Researcher: What surface does this antibody Fv cover on the effector component of toluene-4-monooxygenase from Ectopseudomonas mendocina?

The target sequence is: STLADQALHNNNVGPIIRAGDLVEPVIETAEIDNPGKEITVEDRRAYVRIAAEGELILTRKTLEEQLGRPFNMQELEINLASFAGQIQADEDQIRFYFDKTM

The starting Fv is: VH: QVQLQQSGPRLVRPSQTLSLTCAISGDSLSKNVQAESWIRQSPSRGLEWLGRTFSLFPGNNDYAVSVKSRITVNPDTSRNQFTLQLNSVTPEDTALYYCARHDNRDPNMPNHVFAYWGQGTLVTVSS VL: QSALTQPASVSGSPGQSITISCTGTSSDVGEDQEVNWYQQHPDKAPKVLLYENSNRLSGVSSRFSGSKSGNTASLTISGLQAEDQADYHCSSLDSNALAVFGGGTKLTVL

Predicted starting complex, target first:
Amino acid sequence: STLADQALHNNNVGPIIRAGDLVEPVIETAEIDNPGKEITVEDRRAYVRIAAEGELILTRKTLEEQLGRPFNMQELEINLASFAGQIQADEDQIRFYFDKTM
Amino acid sequence: QVQLQQSGPRLVRPSQTLSLTCAISGDSLSKNVQAESWIRQSPSRGLEWLGRTFSLFPGNNDYAVSVKSRITVNPDTSRNQFTLQLNSVTPEDTALYYCARHDNRDPNMPNHVFAYWGQGTLVTVSS
Amino acid sequence: QSALTQPASVSGSPGQSITISCTGTSSDVGEDQEVNWYQQHPDKAPKVLLYENSNRLSGVSSRFSGSKSGNTASLTISGLQAEDQADYHCSSLDSNALAVFGGGTKLTVL
């Protein structure tokens, strides 16, 4: 990428998910749960980085809708290979974010 | 500022368990999910990543294949520490051991990129 | 041995540019995986310079740059200075999403 591209992609938070059947539902959930945000997807074969500027939220309800089955957020936690930013998680959602205050 | 302070024995006998501790200052393990890795360095093998745990996601641990049967990495959120245990050591485990983590205040940096390192602990495995 | 292969040593004179390579394989650390670079001075812990092939950390001189083509990542140091004499390590995630390091390169500034 160019220096301009690097400057435009600051604060890109989100999960890095192990390759597998959760990847596509997580991408779709990211798009649904973060309206108005540009969701970037970087497929690196063994893992996929899914990110948004500043904040990315994944809700259990939307994940269940995309998977077509009940879903426990711990299943997502187990499938994280890595992540960028900070995480707040509970039984209903996982939030990747960056606190811009210094 | 985040700092990693290591502690543990410098001499361990073969077949015993190597135990090291990495204390975190400048950040809280119980407030945010944090990833931390152990990495060792020897003249013959260079830098060798050993494993990673998350402070608040129990059960999500990854370990290098070479040590997977002998290693455990755990958070201790009440003491703001991470620990390494490596069982059944041999002289081949002699190395400089580091704990390391990413900078969670850089939102672009994935947690497999190591921005903060402990001071290192040289562990000798010898009779 | 290592999934990432680096030359054992490189050398250059002050003011010159040098490049350090880090080569994976198509079956492990290949074209799609990204590479990070660390500098390590004697008796010190490594210091990350670049991540994701080319993203330079704040405070790292613009003399350090990175690129990747196919299975080979490159760290380039322009305007070589005496303090650049150090060991340089590349790292990545392998095909199982586990971290791996290259064997390291000793840079000598002559």
């Amino acid at each position: 990428s160019t220096l301009a591209d690097q400057a435009l992609h600051n604060n890109n938070v989100g999960p890095i998910i192990r390759a597998g059947d959760l990847v596509e539902p997580v991408i779709e959930t990211a798009e649904i749960d973060n309206p108005g945000k540009e969701i970037t997807v970087e497929d690196r074969r063994a893992y996929v980085r899914i990110a948004a500027e500043g904040e990315l939220i994944l809700t259990r309800k939307t994940l269940e809708e995309q998977l077509g089955r009940p879903f426990n957020m711990q299943e997502l936690e187990i499938n994280l290979a890595s992540f960028a930013g900070q995480i707040q998680a509970d039984e209903d959602q996982i939030r990747f974010y960056f606190d811009k205050t210094m | 500022q985040v700092q990693l302070q290591q502690s543990g024995p410098r001499l361990v006998r073969p077949s015993q368990t190597l135990s090291l501790t990495c204390a975190i200052s400048g950040d809280s393990l119980s407030k945010n999910v944090q990833a931390e890795s152990w990495i060792r360095q020897s003249p013959s093998r260079g830098l060798e990543w050993l494993g990673r745990t998350f402070s608040l996601f129990p059960g999500n641990n990854d370990y290098a294949v070479s040590v997977k049967s002998r290693i455990t990495v755990n958070p201790d959120t009440s003491r703001n520490q991470f620990t390494l245990q490596l069982n059944s050591v041999t002289p081949e485990d002699t190395a400089l051991y580091y704990c390391a983590r990413h900078d969670n205040r850089d939102p672009n940096m994935p947690n497999h990129v190591f921005a903060y390192w402990g001071q290192g602990t040289l562990v000798t495995v010898s009779s | 041995q290592s999934a990432l292969t680096q030359p054992a040593s490189v050398s250059g004179s002050p003011g010159q540019s040098i490049t350090i390579s880090c080569t994976g394989t198509s079956s492990d650390v290949g074209e799609d995986q990204e590479v990070n670079w660390y500098q390590q001075h004697p008796d010190k812990a490594p210091k990350v310079l670049l991540y994701e092939n080319s993203n330079r950390l704040s405070g790292v001189s613009s003399r350090f740059s990175g690129s990747k083509s196919g299975n080979t990542a490159s760290l380039t140091i322009s305007g070589l200075q005496a303090e650049d004499q150090a060991d340089y390590h590349c790292s990545s995630l392998d095909s199982n999403a586990l971290a791996v390091f290259g064997g390291g390169t000793k840079l000598t500034v002559l």

Modeller: It covers several strands and the neighbouring loops and helices. The heavy chain, HC, meets the strand around S82 and F83, the nonpolar L80 and I87, and the region around N11. The light chain, LC, faces R44, R45, Y47 and R49. Residues without a chain label belong to the target, and numbering is sequential along each chain, not by an antibody scheme. All structures and effects on binding here are computed predictions, not laboratory measurements.

Researcher: What happens with HC R105->I and LC S95->I together?

Modeller: The design ranks worse than the start. HC position 105 only grazes F98 with either side chain, while LC I95 rests against A46, which the serine hardly reached. Elsewhere, the backbone of HC H112 loses its hydrogen bond to S82, but HC N108 gains one to H9. These mixed changes do not explain the decline, and neither replacement is kept.

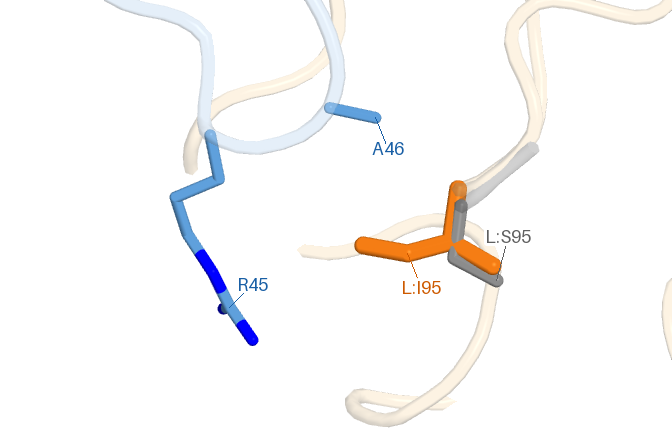
LC S95->I is shown with the old side chain in gray, the new one in orange, and target R45 and A46 in blue. Each close-up shows one of several predicted models, with close polar atoms joined by dashes; only those that persist from model to model count as bonds in the text.

Researcher: What about LC Q33->W?

Modeller: Predicted binding is reduced. The glutamine, in CDR-L1, hydrogen bonds to the backbone of R44, whereas tryptophan finds no stable contact with the target. Its large, rigid ring may be hard to accommodate beside this loop. The glutamine stays.

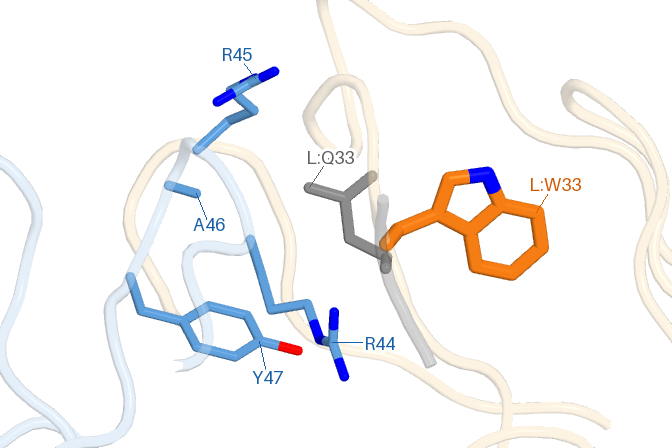
LC Q33->W is shown beside target R44, R45, A46 and Y47.

Researcher: And LC Q33->I, at the same position?

Modeller: Predicted binding is essentially unchanged. Isoleucine also gives up the hydrogen bond and merely brushes R44, although LC E31 gains a salt bridge with R45. Losing that hydrogen bond is therefore unlikely to be the whole reason tryptophan fares poorly. The start remains the best design so far.

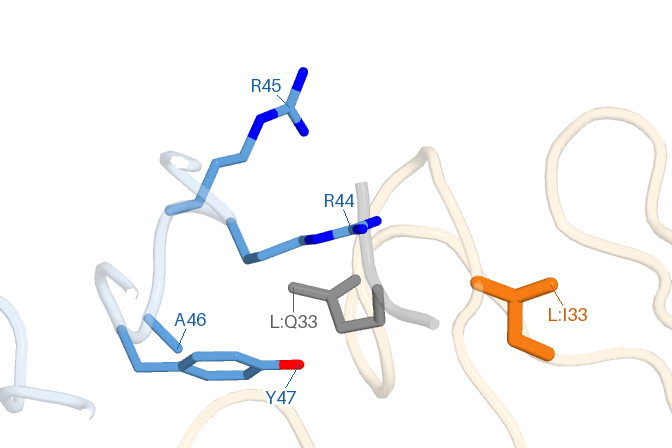
LC Q33->I is shown with target residues R44 through Y47.

Researcher: How does HC N108->G fare?

Modeller: The modelled interface improves slightly. In CDR-H3, the asparagine side chain hydrogen bonds to the backbone of N12. Glycine instead bonds backbone to backbone with N10, while preserving the backbone bond to R49. Its conformational freedom may help the loop settle against the target. This becomes the best design so far.

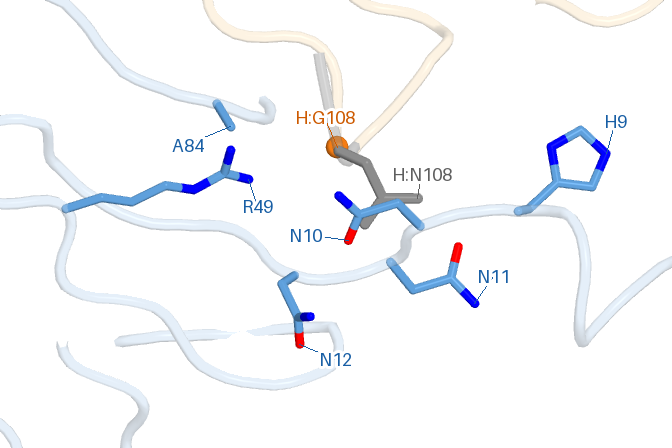
HC N108->G is shown among target N10, N11, N12 and R49.

Researcher: With that glycine in place, what does HC H112->N do?

Modeller: It ranks about the same. The CDR-H3 histidine lies against S82 and hydrogen bonds to it through both side chain and backbone. Asparagine retains only the side-chain bond, at no evident cost. The replacement is not carried forward.

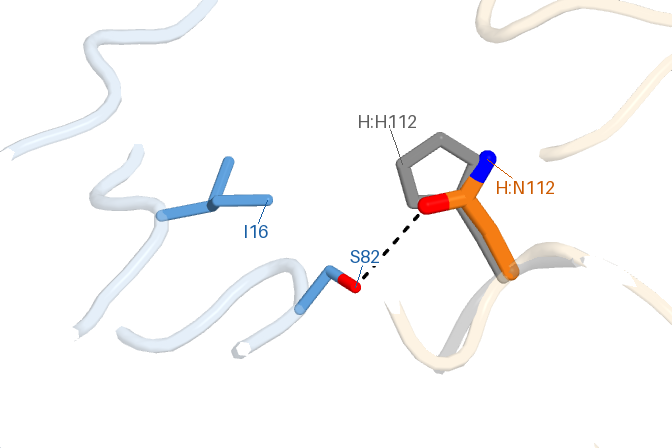
HC H112->N is shown near target I16 and S82.

Researcher: What follows from the charge reversal HC R52->E?

Modeller: This design is expected to be a weaker binder. The CDR-H2 arginine sits near R18, another positive charge, but glutamate forms no salt bridge there and only skims A81. Meanwhile, HC F57 loses contact with L80, and HC N60 loses its bond to the L80 backbone. The arginine may help organise the loop despite the nearby like charge, and it is retained.

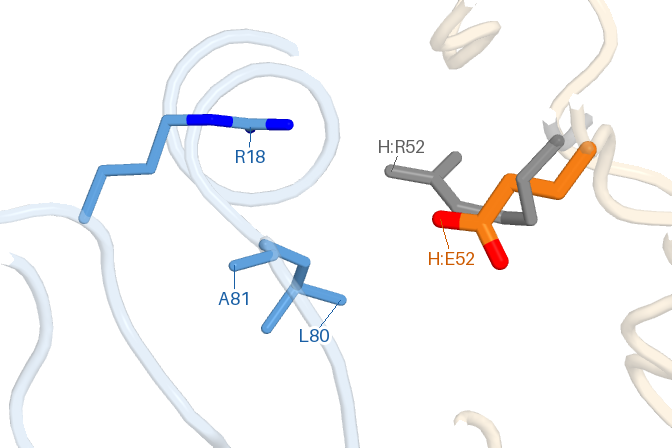
HC R52->E is shown with target R18, L80 and A81.

Researcher: How about HC H112->T?

Modeller: The predicted effect is neutral. Threonine makes only glancing contact with A81 and S82, giving up the histidine's hydrogen bonds, while HC H102 gains contact with F83 and HC N32 with Q86 and I87. Either those bonds contribute little or the new contacts compensate. The best design so far keeps histidine.

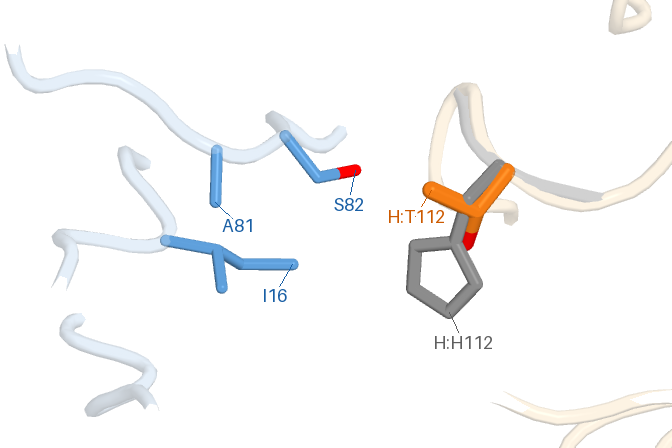
HC H112->T is shown beside target I16, A81 and S82.

Researcher: What do LC E34->L and LC N96->R do as a pair?

Modeller: Predicted binding is improved. LC E34, in CDR-L1, forms a salt bridge with R44 but also lies near the negative E42. Leucine still rests against R44, with neither the attraction nor the repulsion. In CDR-L3, LC position 96 hardly reaches A46 before or after. Removing an awkwardly placed charge is a plausible explanation, but the credit cannot be assigned to either replacement alone. Both join HC G108 in the best design so far.

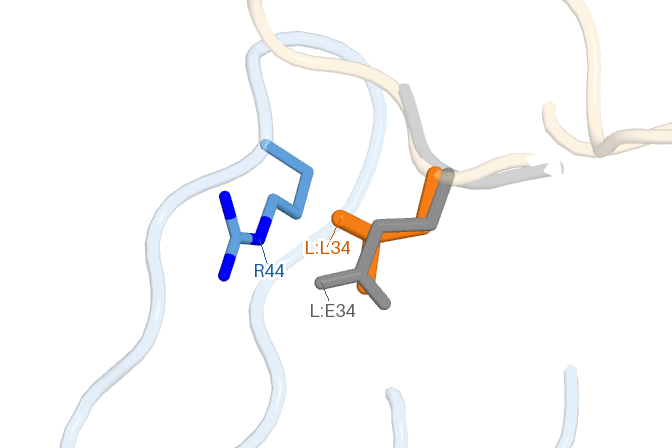
LC E34->L is shown next to target R44.

Researcher: And HC V33->A with HC D106->Y?

Modeller: The ranking hardly moves. In CDR-H1, valine nestles against F83 and I87, whereas the shorter alanine only grazes F83. In CDR-H3, tyrosine reaches A7 and L8, where aspartate had no lasting contact. A loss at one site might offset a gain at the other, or both might matter little. Neither is adopted.

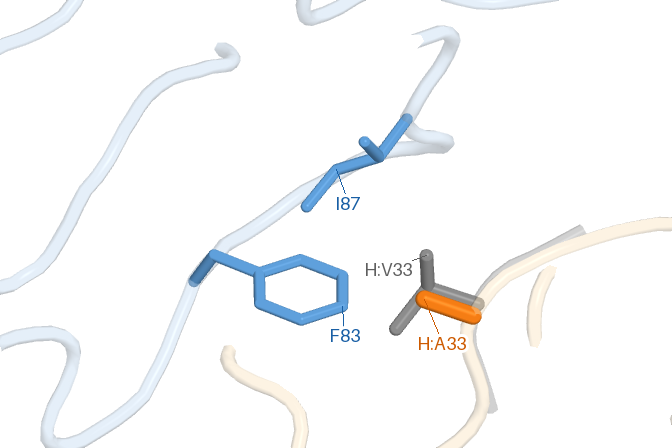
HC V33->A is shown with target F83 and I87.

Researcher: What is predicted for HC P58->Y and HC N60->M?

Modeller: The modelled interface deteriorates. Unlike the proline, tyrosine engages the target, at Q74 and E77. Methionine lies against E77 and I78, but lacks the asparagine's side-chain hydrogen bonds to the backbone of E77 and L80. Nearby, HC F57 loses its packing against E77, L80 and I87. The pair may reshape CDR-H2 unfavorably, and it is dropped.

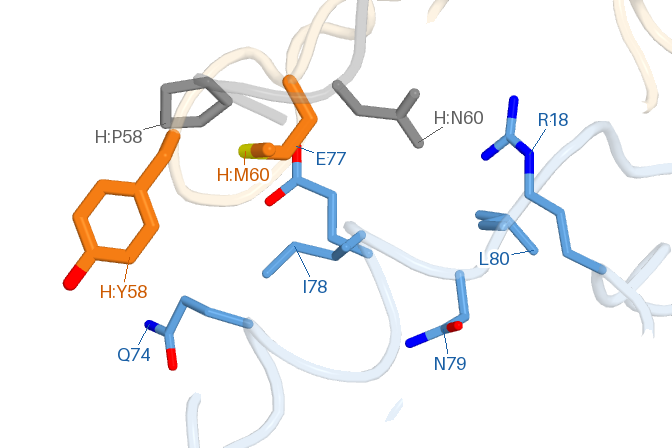
HC N60->M and HC P58->Y are shown near target Q74, E77, I78 and L80.

Researcher: What about LC S27->T?

Modeller: Predicted binding is about the same. Neither residue holds a contact with the target from this CDR-L1 position, so there is little for the added methyl group to affect directly. Some contacts shift elsewhere, and serine stays.

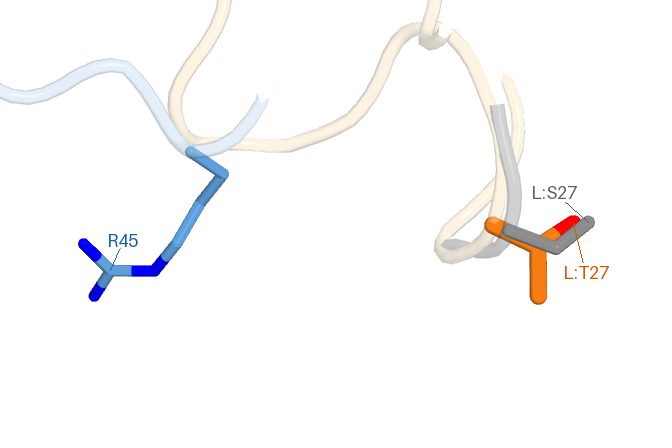
LC S27->T is shown with target R45.

Researcher: How does a design with HC D27->I and HC N60->Y compare?

Modeller: It ranks roughly level with the best design so far. HC position 27, in CDR-H1, has no consistent target contact either way. Tyrosine trades the asparagine's bonds to the target backbone for a hydrogen bond and packing with Q74, while staying against I78. HC F57 loses L80 and I87 here too, so that loss does not always lower the ranking; perhaps the Q74 contacts compensate. Neither replacement is kept.

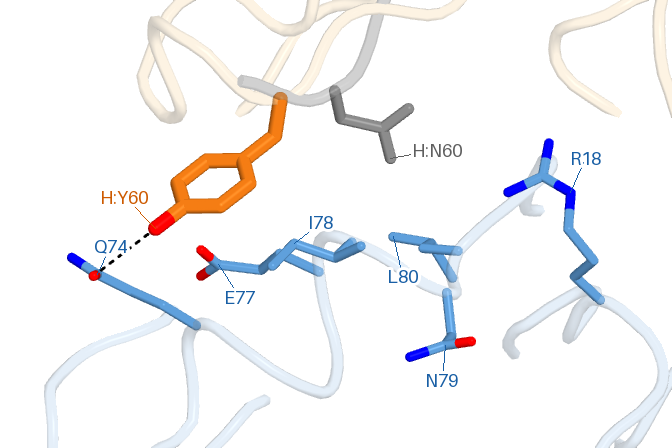
HC N60->Y is shown among target Q74, E77, I78 and L80.

Researcher: What happens with HC F54->Q and HC F57->N?

Modeller: The predicted effect is negative. These CDR-H2 phenylalanines cover a largely nonpolar patch, HC F54 against F83 and HC F57 against E77, L80 and I87. Glutamine instead hydrogen bonds to the backbone of E77 and L80, and asparagine to Q74. HC V33 also comes away from F83 and I87. Polar groups must shed water to bond at an interface, so the new bonds probably do not repay the lost hydrophobic burial. Both rings stay.

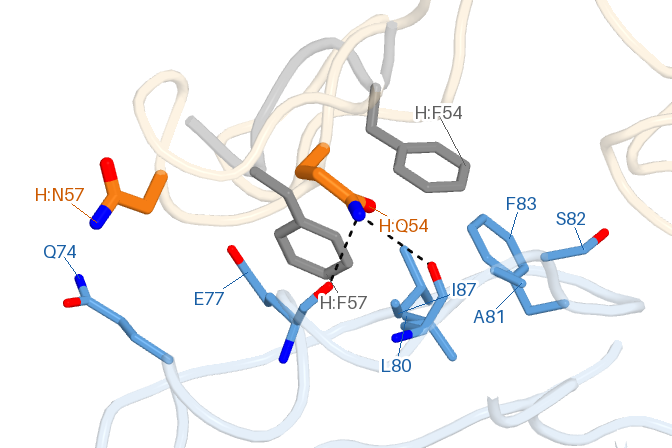
HC F57->N and HC F54->Q are shown with target Q74, E77, L80, F83 and I87.

Researcher: And HC F57->R combined with HC N60->D?

Modeller: That design ranks worse. Arginine makes a salt bridge with E77 but does not cover L80 and I87 as the ring does. Aspartate cannot donate the asparagine's hydrogen bonds, and it brings a negative charge close to E77. Either change could be responsible, and both are set aside.

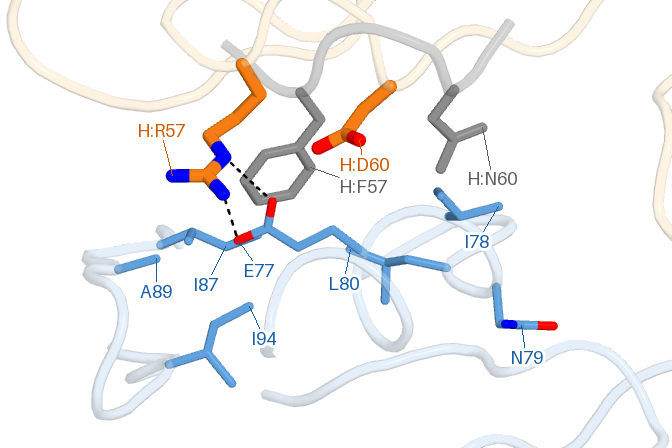
HC F57->R and HC N60->D are shown near target E77, I78, L80 and I87.

Researcher: What do LC Y51->T and LC R56->D give?

Modeller: The result is expected to be a weaker binder. The framework tyrosine brushes H9, and threonine brushes A7 instead. In CDR-L2, aspartate meets L8, where arginine had no settled contact. Changes extend to CDR-H3: HC G108 loses its bond to R49, and D5 lies near the like-charged HC D103 while pairing with HC R105. This suggests a broader shift in fit, with no single clear cause. The pair is not retained.

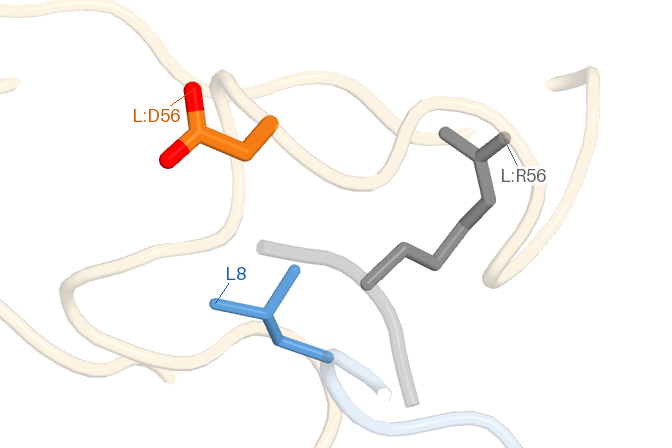
LC R56->D is shown beside target L8, with the old binder laid onto the new pose.

Researcher: What does HC N60->W do by itself?

Modeller: Predicted binding is reduced. Tryptophan spreads across L76, E77, I78 and L80, but the asparagine's hydrogen bonds disappear and HC F57 loses L80 and I87. The design with tyrosine here shares those losses yet holds its rank, possibly because it gains a hydrogen bond to Q74. Extra packing alone seems an inadequate substitute, and asparagine remains.

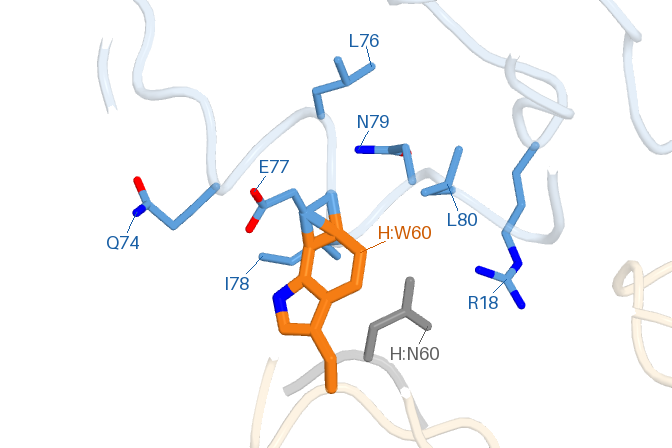
HC N60->W is shown with target L76, E77, I78 and L80.

Researcher: How do HC F54->L and LC A97->Y fare together?

Modeller: The modelled interface deteriorates. Leucine only skims L80 and F83, where phenylalanine sits firmly against F83. In CDR-L3, alanine touches Y47, while tyrosine both packs against and bonds to the backbone of I17, R18, A46 and Y47. However, HC N111 and HC H112 lose their backbone bonds to S82. The added contacts may come at the expense of the heavy chain's fit, though the two replacements cannot be judged separately. Neither is carried forward.

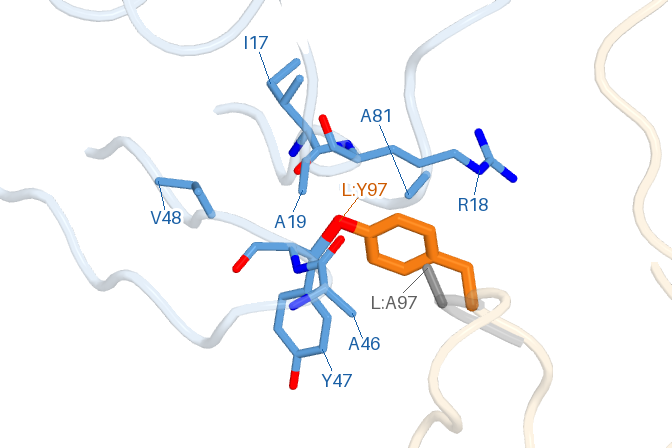
LC A97->Y is shown among target I17, R18, A46, Y47 and A81.

Researcher: What about HC N111->S?

Modeller: The predicted effect is positive. This CDR-H3 asparagine hydrogen bonds to S82 and the backbone of F83, and lies against both residues. Serine preserves those bonds and the F83 packing, giving up only the packing against S82. In CDR-H2, HC F54 gains contact with L80, HC F57 with I94, and HC N60 now packs against E77. The smaller side chain may let the surrounding surfaces fit more closely. This is now the best design so far.

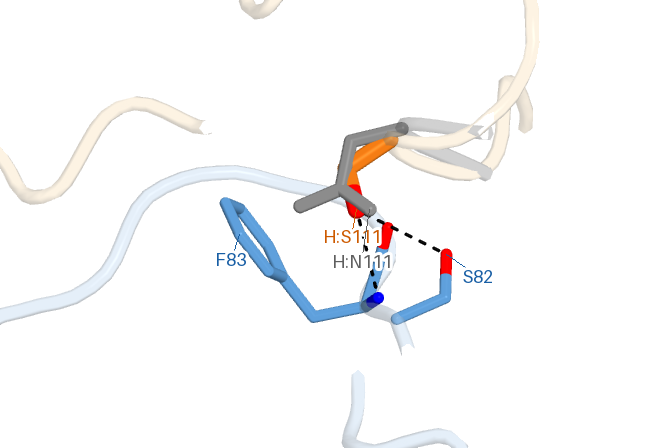
HC N111->S is shown beside target S82 and F83.

Researcher: And HC R105->N on that background?

Modeller: Predicted binding is effectively unchanged. The CDR-H3 arginine has only marginal contact with Q86, F98 and M102, and asparagine is similarly peripheral to H9, Q86 and F98. The positive charge appears dispensable, but the replacement offers no advantage and is not kept.

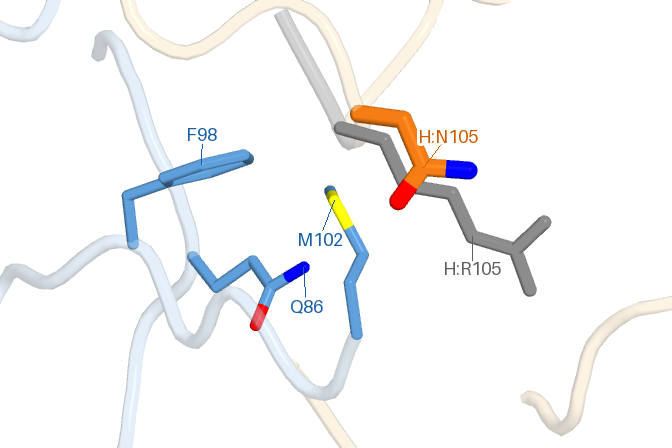
HC R105->N is shown with target Q86, F98 and M102.

Researcher: Which design is best overall?

Modeller: It is the one carrying HC N108->G, HC N111->S, LC E34->L and LC N96->R. It ranks far better than the start, and its interface is predicted with confidence.

Its sequence is: VH: QVQLQQSGPRLVRPSQTLSLTCAISGDSLSKNVQAESWIRQSPSRGLEWLGRTFSLFPGNNDYAVSVKSRITVNPDTSRNQFTLQLNSVTPEDTALYYCARHDNRDPGMPSHVFAYWGQGTLVTVSS VL: QSALTQPASVSGSPGQSITISCTGTSSDVGEDQLVNWYQQHPDKAPKVLLYENSNRLSGVSSRFSGSKSGNTASLTISGLQAEDQADYHCSSLDSRALAVFGGGTKLTVL

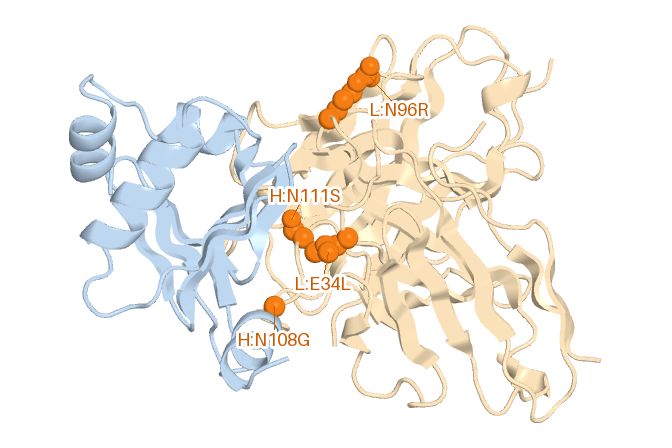
The whole final complex is shown with the target in pale blue, the binder in pale orange, and side chains that differ from the start as orange spheres.

Researcher: What does this target want from a binder, then?

Modeller: The predictions favor small residues where CDR-H3 meets the target's backbone: HC S111 to bond with S82 and F83, and, by a slight margin, HC G108 beside N10. They also favor hydrophobic cover over L80, F83 and I87, supplied by the aromatic HC F54 and HC F57. Every design replacing either ring ranks worse, although none changes one alone. Beside them, HC position 60 seems to suit a side chain that hydrogen bonds to the target, as asparagine does.

On the light chain, the preferred design sets nonpolar LC L34 against R44, a change assessed only together with LC R96. It keeps the salt bridge from LC E52 to R49, and LC L93 and LC A97 against Y47. There is some latitude at HC positions 105 and 112 and LC position 27.

The predictions disfavor tryptophan at HC position 60 or LC position 33, glutamate at HC position 52, and the paired polar or charged replacements over the hydrophobic patch. A new salt bridge or broader contact is best judged by what happens to the fit around it.